The target is an HPr domain-containing protein, with this sequence: MIERSFRMTDPQGMHARPASAVVKVAKGFSSDLTLIAEDSVSLKNMMKILSQGIQPGTAFTVQASGEDESAAIQAIADVLKNEGLAEEA

The starting binder is a nanobody (VHH), numbered sequentially along its chain: QLQLVESGGGLVQAGGSLRLSCTASGSTKYMGWFRQGPGKEREFVASIRWSGGRTYYADSVKGRFTISRDNAKNTLYLQMNSLKSEDTAVYYCAATRDDGDSEDEYHWGKGTRVTVSS

Modelled complex:
């Protein structure tokens, strides 16, 4: 299990369009991918991700656990950065 | 075991409206609607957090669809207005409980078909 921490930079926070992009990437991997914010929720579960209501400027953590955990967490970090959604804290 | 029973699908003309219902057999923490159009993957439509009633919508349905729930009846609704042919799909009710684990498992209904004709 490995983890990386981020800070939300999108002025609208985690909303449906970027959340969909993150979920799409997450589903490409067999690892368990966990978003740790108010609760701990799967990055493959869009309803739970949106319900966290992550505000601009707040921190959250991504955990990856599985055979492809290194590739998975890097892909999540990449989509977060490329979409301008978050930066590594 | 959580069971979800959907109803309200049917054939409707473009510009028309339908209301879908989904009754849950027990308590849930998050409920929502997904849909699968012909030849497409299942996609998110809308969700609601049962505590507090906070709602979320896909951009493609925002302003046209309204998700709501009746806590007393354990029933989720999707009011679909200004329907377009692109809204043609099987609509699935989905629910999750707070099990703590990061598993992807939703509890799913059997689906209800919505066909929008021009």
């Amino acid at each position: 299990m490995i983890e990386r921490s981020f800070r939300m930079t999108d002025p609208q926070g985690m909303h449906a369009r970027p959340a969909s992009a993150v979920v799409k990437v997450a589903k490409g991997f067999s690892s368990d991918l966990t978003l740790i914010a108010e609760d701990s929720v799967s990055l493959k579960n869009m309803m739970k991700i949106l319900s966290q209501g992550i505000q601009p400027g707040t921190a959250f953590t991504v955990q990856a656990s599985g055979e492809d955990e290194s590739a998975a967490i890097q892909a999540i970090a990449d989509v977060l950065k490329n979409e301008g959604l978050a930066e590594e804290a | 075991q959580l069971q979800l029973v959907e109803s309200g699908g049917g054939l409707v003309q473009a510009g028309g409206s339908l209301r879908l219902s989904c009754t849950a057999s027990g308590s849930t923490k998050y409920m929502g609607w997904f849909r699968q159009g012909p030849g497409k993957e299942r996609e998110f439509v809308a969700s609601i957090r049962w505590s507090g009633g906070r709602t979320y919508y896909a951009d493609s349905v925002k302003g046209r669809f309204t998700i709501s729930r009746d806590n007393a009846k354990n029933t989720l609704y999707l009011q679909m207005n200004s329907l377009k042919s692109e809204d043609t799909a099987v609509y699935y009710c989905a629910a999750t409980r707070d099990d703590g684990d990061s598993e992807d498992e939703y509890h799913w209904g059997k689906g209800t078909r919505v066909t929008v004709s021009s």

All structures and outcomes described here come from computation, and none has been measured in an experiment.

The first trial combines R49K, T96V, G100K and D104A, and the variant is expected to be a stronger binder than the starting design. In the binder's CDR3 loop, Thr96 rests against target Lys48, whereas Val96 only grazes it, along with Asn45 and Met47. Ala104 gives up the aspartate's hydrogen bond to target Ser42 and its contact with Lys44. Neither new lysine engages the target much, and binder Arg54 loses a hydrogen bond to the backbone of target Ser51, although binder Tyr30 gains contact with target Met47. These contacts do not explain the gain, and no single mutation can be credited. All four are carried forward into the baseline, the best design so far.

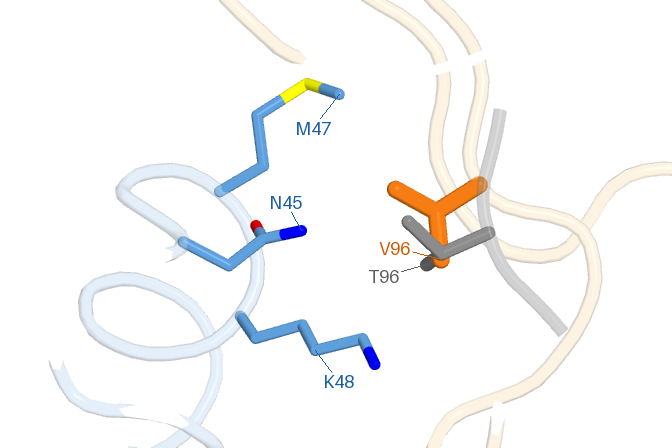
The T96V site with target Asn45, Met47 and Lys48, showing the old side chain in gray, the new one in orange and target residues in blue. Each close-up shows one of several predicted models, with close polar atoms joined by dashes; the description keeps to bonds found in a majority of the models.

The second trial, G32M with Y56V, D98S and D99E, is predicted to bind far worse. In the baseline, binder Gly32 lies just within reach of target Met47, and binder Tyr56 covers target Leu50 and Ser51. Binder Asp98 and Asp99 sit by target Lys48, with Asp99 hydrogen-bonding to it through the backbone. The variant cannot be placed reliably on the target, so its contacts are unknown. Crowding at position 32 and lost aromatic surface at position 56 are both plausible causes.

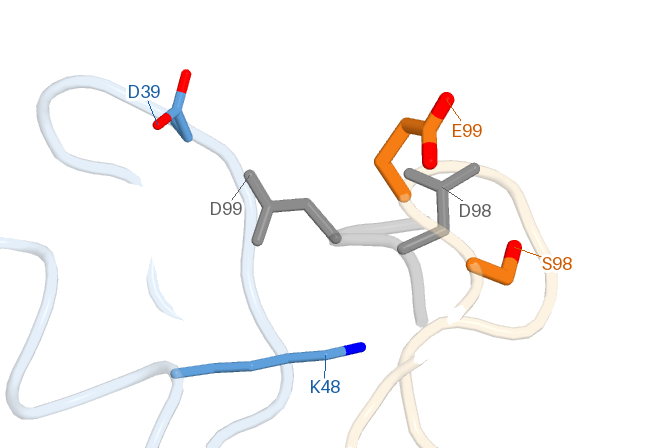
D99E and D98S near target Asp39 and Lys48, with the variant overlaid on the baseline's pose.

S102L, the third trial, is predicted to be harmless but to bring no benefit. Neither serine nor leucine at this CDR3 position keeps a lasting contact with the target, so the added hydrophobic surface apparently has nothing to settle against in this design. The baseline keeps its serine.

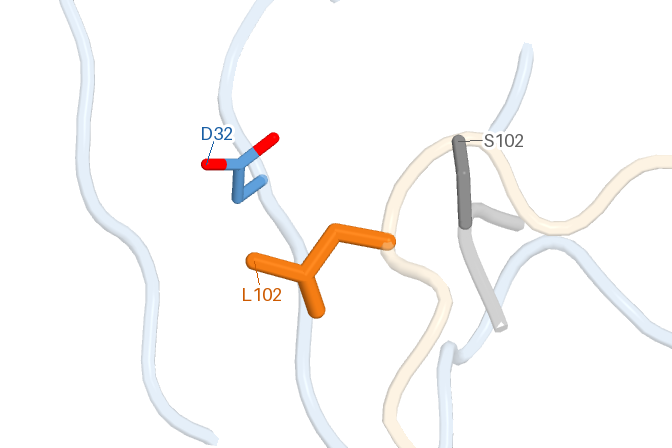
The S102L site, drawn with target Asp32.

The fourth trial introduces Y106N, which is computed to be highly favorable. Tyr106, late in CDR3, hydrogen-bonds to target Asn45 and to the backbone of Met46 and Met47, while lying against Asn45 and Met47. Asn106 keeps only the hydrogen bond to Asn45, but its binder neighbors gain backbone hydrogen bonds, Glu103 with target Lys48 and Ala104 with target Asn45. A likely reading is that the compact amide preserves a useful polar contact while letting the loop sit closer than the ring allows. Y106N joins the baseline.

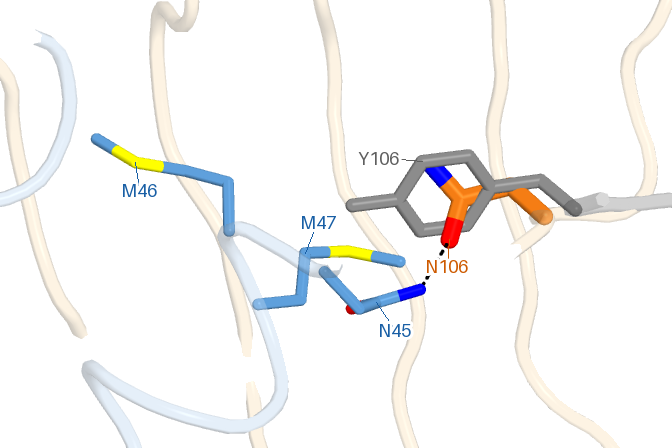
Y106N beside target Asn45, Met46 and Met47.

With R54Y, Y56Q, V96Y and N106S, the fifth trial is expected to give a much weaker binder. Binder Tyr54 gains contact with target Ser51 and Gly53, binder Tyr96 reaches target Asn45 and Met47 as well as Lys48, and binder Lys29 and Lys49 form salt bridges with target Asp39. Against this, Gln56 no longer covers target Ser51 and Ser106 falls short of target Asn45. Binder Tyr30 and Glu103 lose their hydrogen bonds, and Ala104 leaves target Lys44. The new contacts seem not to make up for the lost ones, though the mutations cannot be judged separately. None is kept.

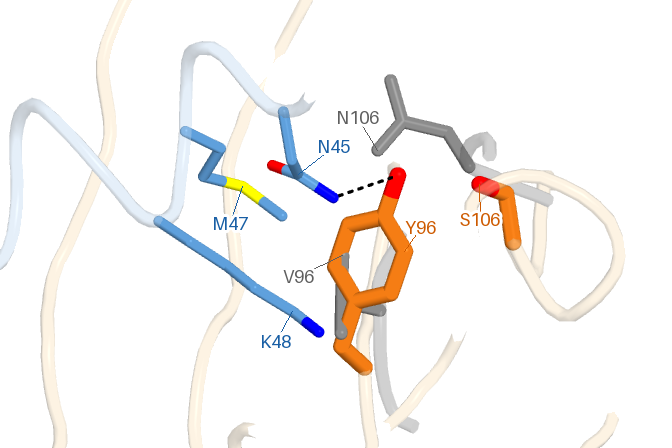
V96Y and N106S with target Asn45, Met47 and Lys48.

In the sixth trial, S47F is predicted to be harmful. Binder Ser47, at the edge of CDR2, sits against target Met47. Phenylalanine keeps that contact and extends to target Leu50 and Ser51, while binder Lys49 gains a hydrogen bond to the Ser51 backbone. The contacts alone do not account for the result; the ring may be too bulky for a space that serine fills without strain.

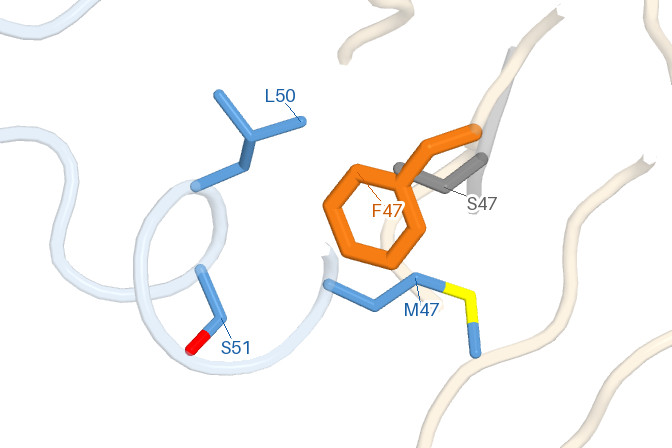
The binder's S47F site facing target Met47, Leu50 and Ser51.

The seventh trial makes the single mutation G32V and is computed to be strongly unfavorable. Binder Gly32 only brushes target Met47, and with valine in its place no dependable model of the complex emerges. The absence of a side chain probably leaves room for the target's methionine, although glycine could also matter to the nanobody's own fold. Either reading fits the second trial, which includes methionine at this position.

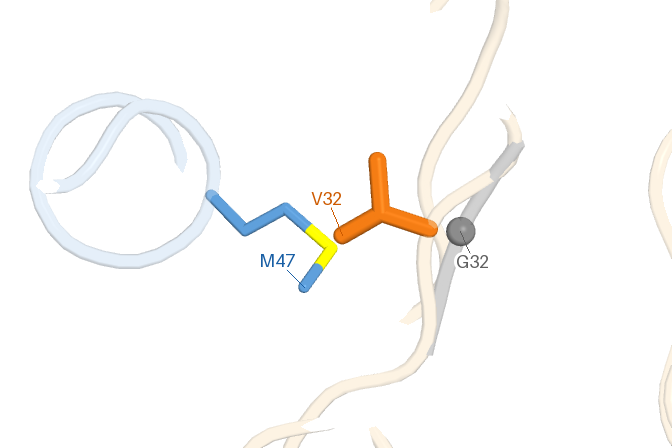
G32V next to target Met47, with the variant superimposed on the baseline's pose.

The eighth trial returns to S102L, and this time the mutation is predicted to be helpful. Binder Ser102 makes only glancing contact with target Ser42, whereas Leu102 lies against Ser40 and Val41 on a target strand. Binder Tyr30 loses its hydrogen bond to target Ser51, evidently a tolerable cost. The only sequence difference from the third trial is Y106N, which suggests that Asn106 positions the loop so that leucine can bury its nonpolar surface. S102L is carried forward.

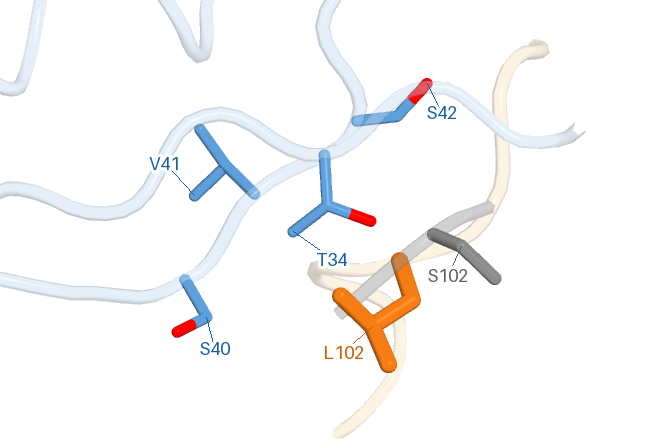
S102L with target Thr34, Ser40, Val41 and Ser42.

The V96R variant of the ninth trial is predicted to bind much worse. In the current baseline, binder Val96 rests against target Lys48, while the arginine variant has no trustworthy bound arrangement. A long, positively charged side chain next to that lysine could cause both crowding and repulsion. The fifth trial, which includes tyrosine here, is also consistent with limited room.

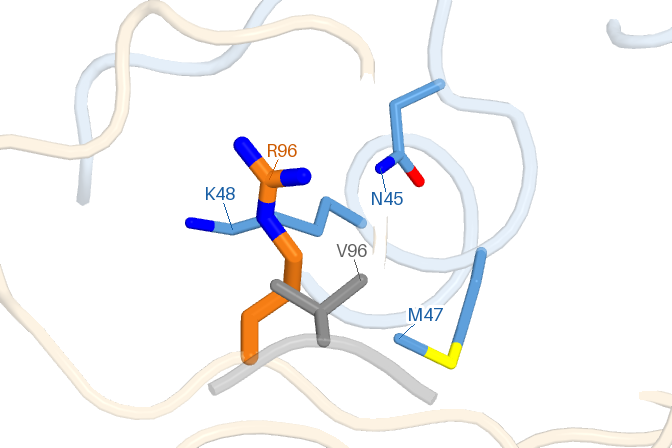
The V96R site with target Asn45, Met47 and Lys48.

K29Q, in the tenth trial, is computed to be unfavorable. Lys29 in the binder's CDR1 forms a salt bridge with target Asp39, and the neutral glutamine finds no stable partner. Binder Phe34 also loses contact with target Met46, and binder Asp101 with target Val41. Binder Tyr30 regains its hydrogen bond and Asp101 no longer sits near the like charge of Asp39, but these changes do not compensate. The charge pair probably helps hold this edge of the interface, and Lys29 stays.

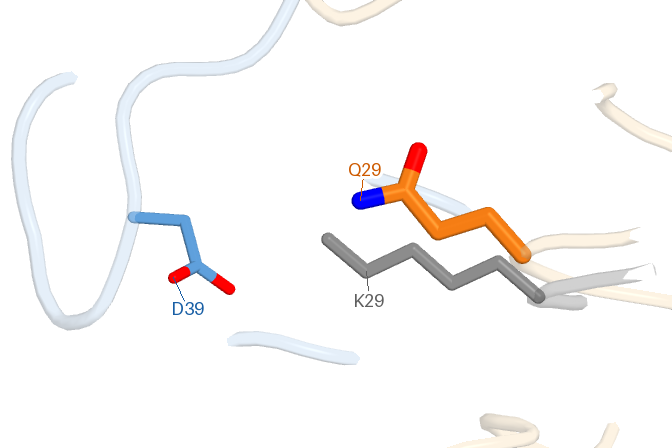
K29Q and target Asp39.

The eleventh trial brings together K49N, L102F, A104G and N106R, a set predicted to be very harmful. Binder Lys49 has only marginal contacts in the baseline, but the other three positions hold CDR3 against the target: Leu102 at Ser40 and Val41, Ala104 at Lys44 and Asn45, and Asn106 at Asn45. The variant's placement is too uncertain to read contacts from. Larger residues at 102 and 106 and a flexible glycine between them may unsettle the loop, but their separate effects are unknown.

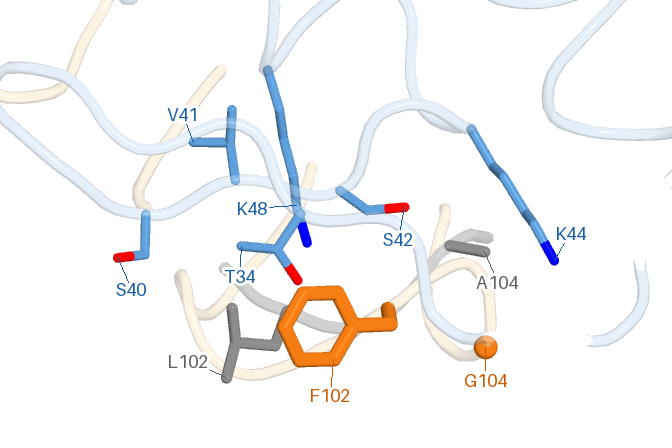
L102F and A104G with target Thr34, Ser40, Val41, Ser42, Lys44 and Lys48.

The twelfth trial, Y56L, is expected to yield a weaker binder. Binder Tyr56, just past the CDR2 loop, spans Leu50 and Ser51 on a target helix, while leucine reaches only Leu50. Binder Leu102 also slips off target Ser40. A hydrogen bond from binder Arg54 to the Ser51 backbone and a salt bridge from binder Glu105 to target Lys27 do not offset this. Glutamine at 56 likewise loses Ser51 in the fifth trial, so the breadth of the aromatic ring appears to matter.

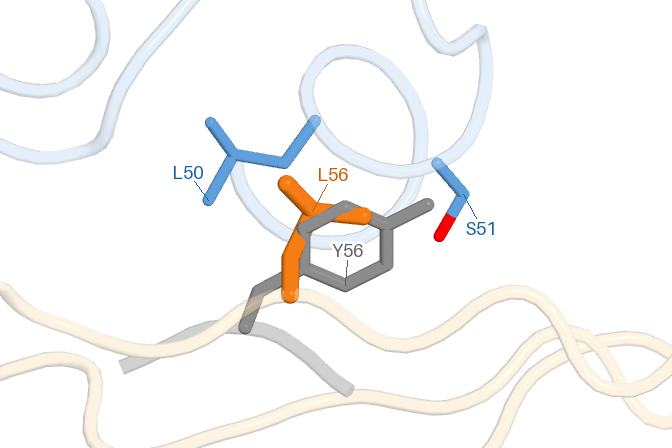
Y56L against target Leu50 and Ser51.

In the thirteenth trial, M31W is computed to be neutral. Methionine and tryptophan at this binder position both make only faint contact with target Met47, which suggests that the side chain points mostly away from the interface. A salt bridge appears between binder Lys49 and target Asp39 without a clear benefit, and the mutation is not adopted.

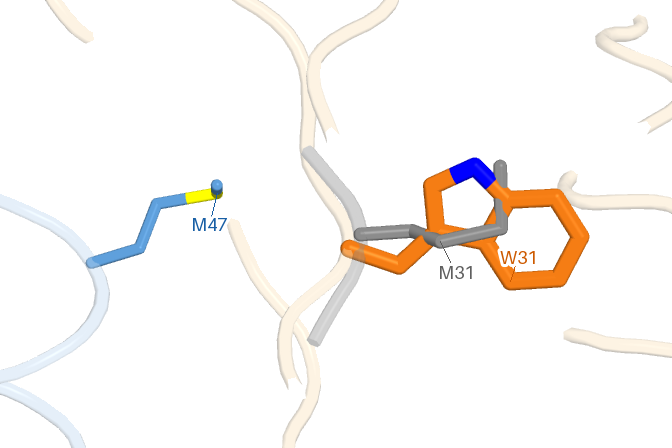
The M31W site with target Met47.

The fourteenth trial tests R54Y alone, and the variant is predicted to bind about as well as the baseline. Arg54 in CDR2 just skims target Ser51, and tyrosine makes no persistent contact. The position seems peripheral, so R54Y is an unlikely sole cause of the loss in the fifth trial, although the background differs. Arg54 is retained.

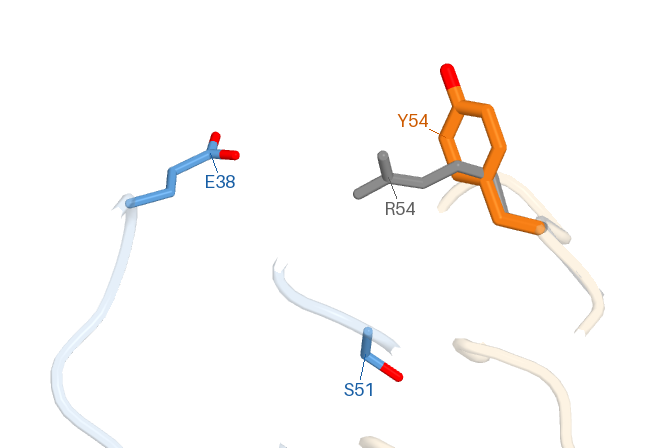
R54Y with target Glu38 and Ser51.

L102D is the fifteenth trial and is predicted to be harmful. Aspartate gives up the leucine's contacts with target Ser40 and Val41 and only grazes Lys48. Nearby, binder Lys100 loses its backbone hydrogen bond to target Lys48 and binder Asp101 leaves target Val41, although Tyr30 recovers its bond to target Ser51. A short, charged side chain in an already acidic loop probably cannot supply the nonpolar contact that steadies this segment.

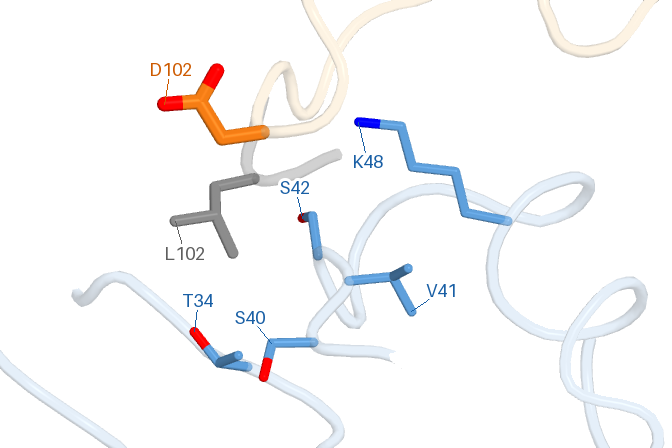
L102D with target Thr34, Ser40, Val41, Ser42 and Lys48.

The sixteenth trial, E103W, is predicted to be harmless, with no gain over the baseline. Binder Glu103 hydrogen-bonds to target Lys48 through its backbone, and tryptophan does the same. Because the main chain makes the contact, even a large change in size and charge appears to matter little. The baseline is unchanged.

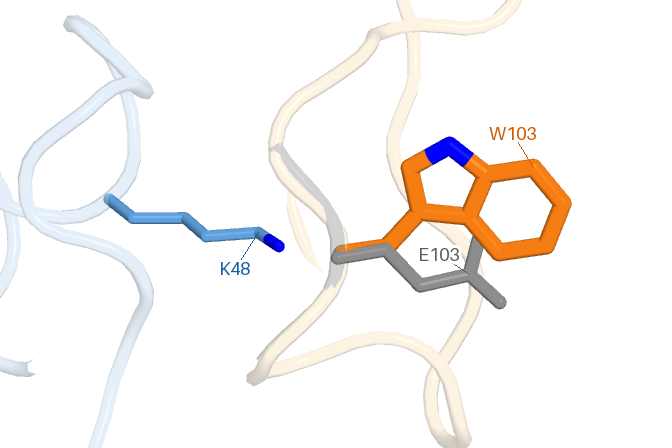
E103W and target Lys48.

In the seventeenth trial, N106L is computed to be highly unfavorable. Leucine is close to asparagine in size, but its side chain cannot hydrogen-bond to target Asn45 and only brushes that residue and Met47. Binder Ala104 loses its backbone bond to Asn45, and Leu102 loses target Val41. New hydrogen bonds from binder Tyr56 to the target Ser51 backbone and from the binder Glu103 backbone to Asn45 do not rescue the variant. Asparagine's advantage therefore seems to depend on its polar amide as well as its modest size.

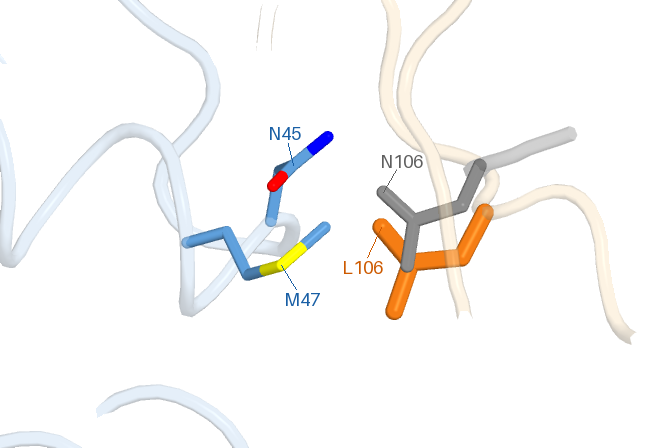
N106L beside target Asn45 and Met47.

The best design is the baseline established in the eighth trial, carrying R49K, T96V, G100K, S102L, D104A and Y106N. It is expected to be a far stronger binder than the starting design, and its interface is predicted with confidence.

Its sequence is: QLQLVESGGGLVQAGGSLRLSCTASGSTKYMGWFRQGPGKEREFVASIKWSGGRTYYADSVKGRFTISRDNAKNTLYLQMNSLKSEDTAVYYCAAVRDDKDLEAENHWGKGTRVTVSS

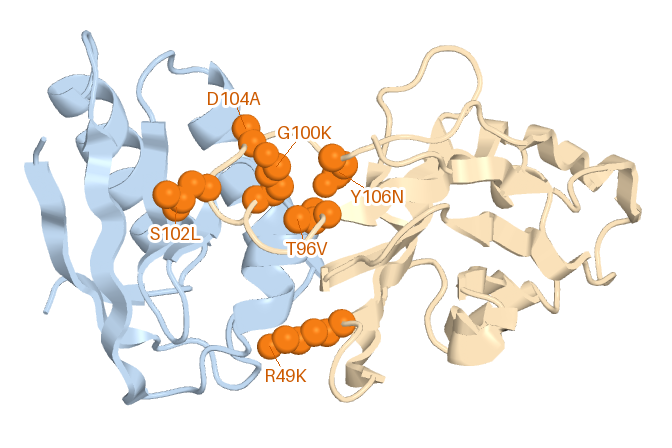
The whole final complex, with the target in pale blue, the binder in pale orange and the side chains that differ from the start as orange spheres.

The predictions favor a binder that surrounds the target's helical patch of Met46, Met47, Lys48, Leu50 and Ser51 with a mix of aromatic and small side chains. Binder Tyr30, Phe34, Phe44 and Tyr56 supply the broad surfaces. Binder Gly32, Ser47 and Ala94 appear to leave room for target Met47, and the compact Val96 fits against target Lys48.

Along the target's neighboring strand and loops, the predictions favor a closely seated CDR3. Asparagine is the preferred residue at binder position 106, where it bonds to target Asn45, and with it in place a leucine at 102 suits target Ser40 and Val41. Binder residues 100, 101, 103 and 104 add backbone hydrogen bonds to target Ser42, Asn45 and Lys48, and a positive charge at binder position 29 pairs with target Asp39.

The changes to avoid, on these predictions, are added bulk at binder positions 32 and 47, arginine at 96, aspartate at 102, and loss of the charge at 29, the ring at 56 or the amide at 106. Positions 31, 54 and 103 accept the aromatic residues tried but gain nothing from them. Overall, the predictions reward side chains that fit the available space and preserve the loop's backbone hydrogen bonds over larger ones that simply touch more of the target.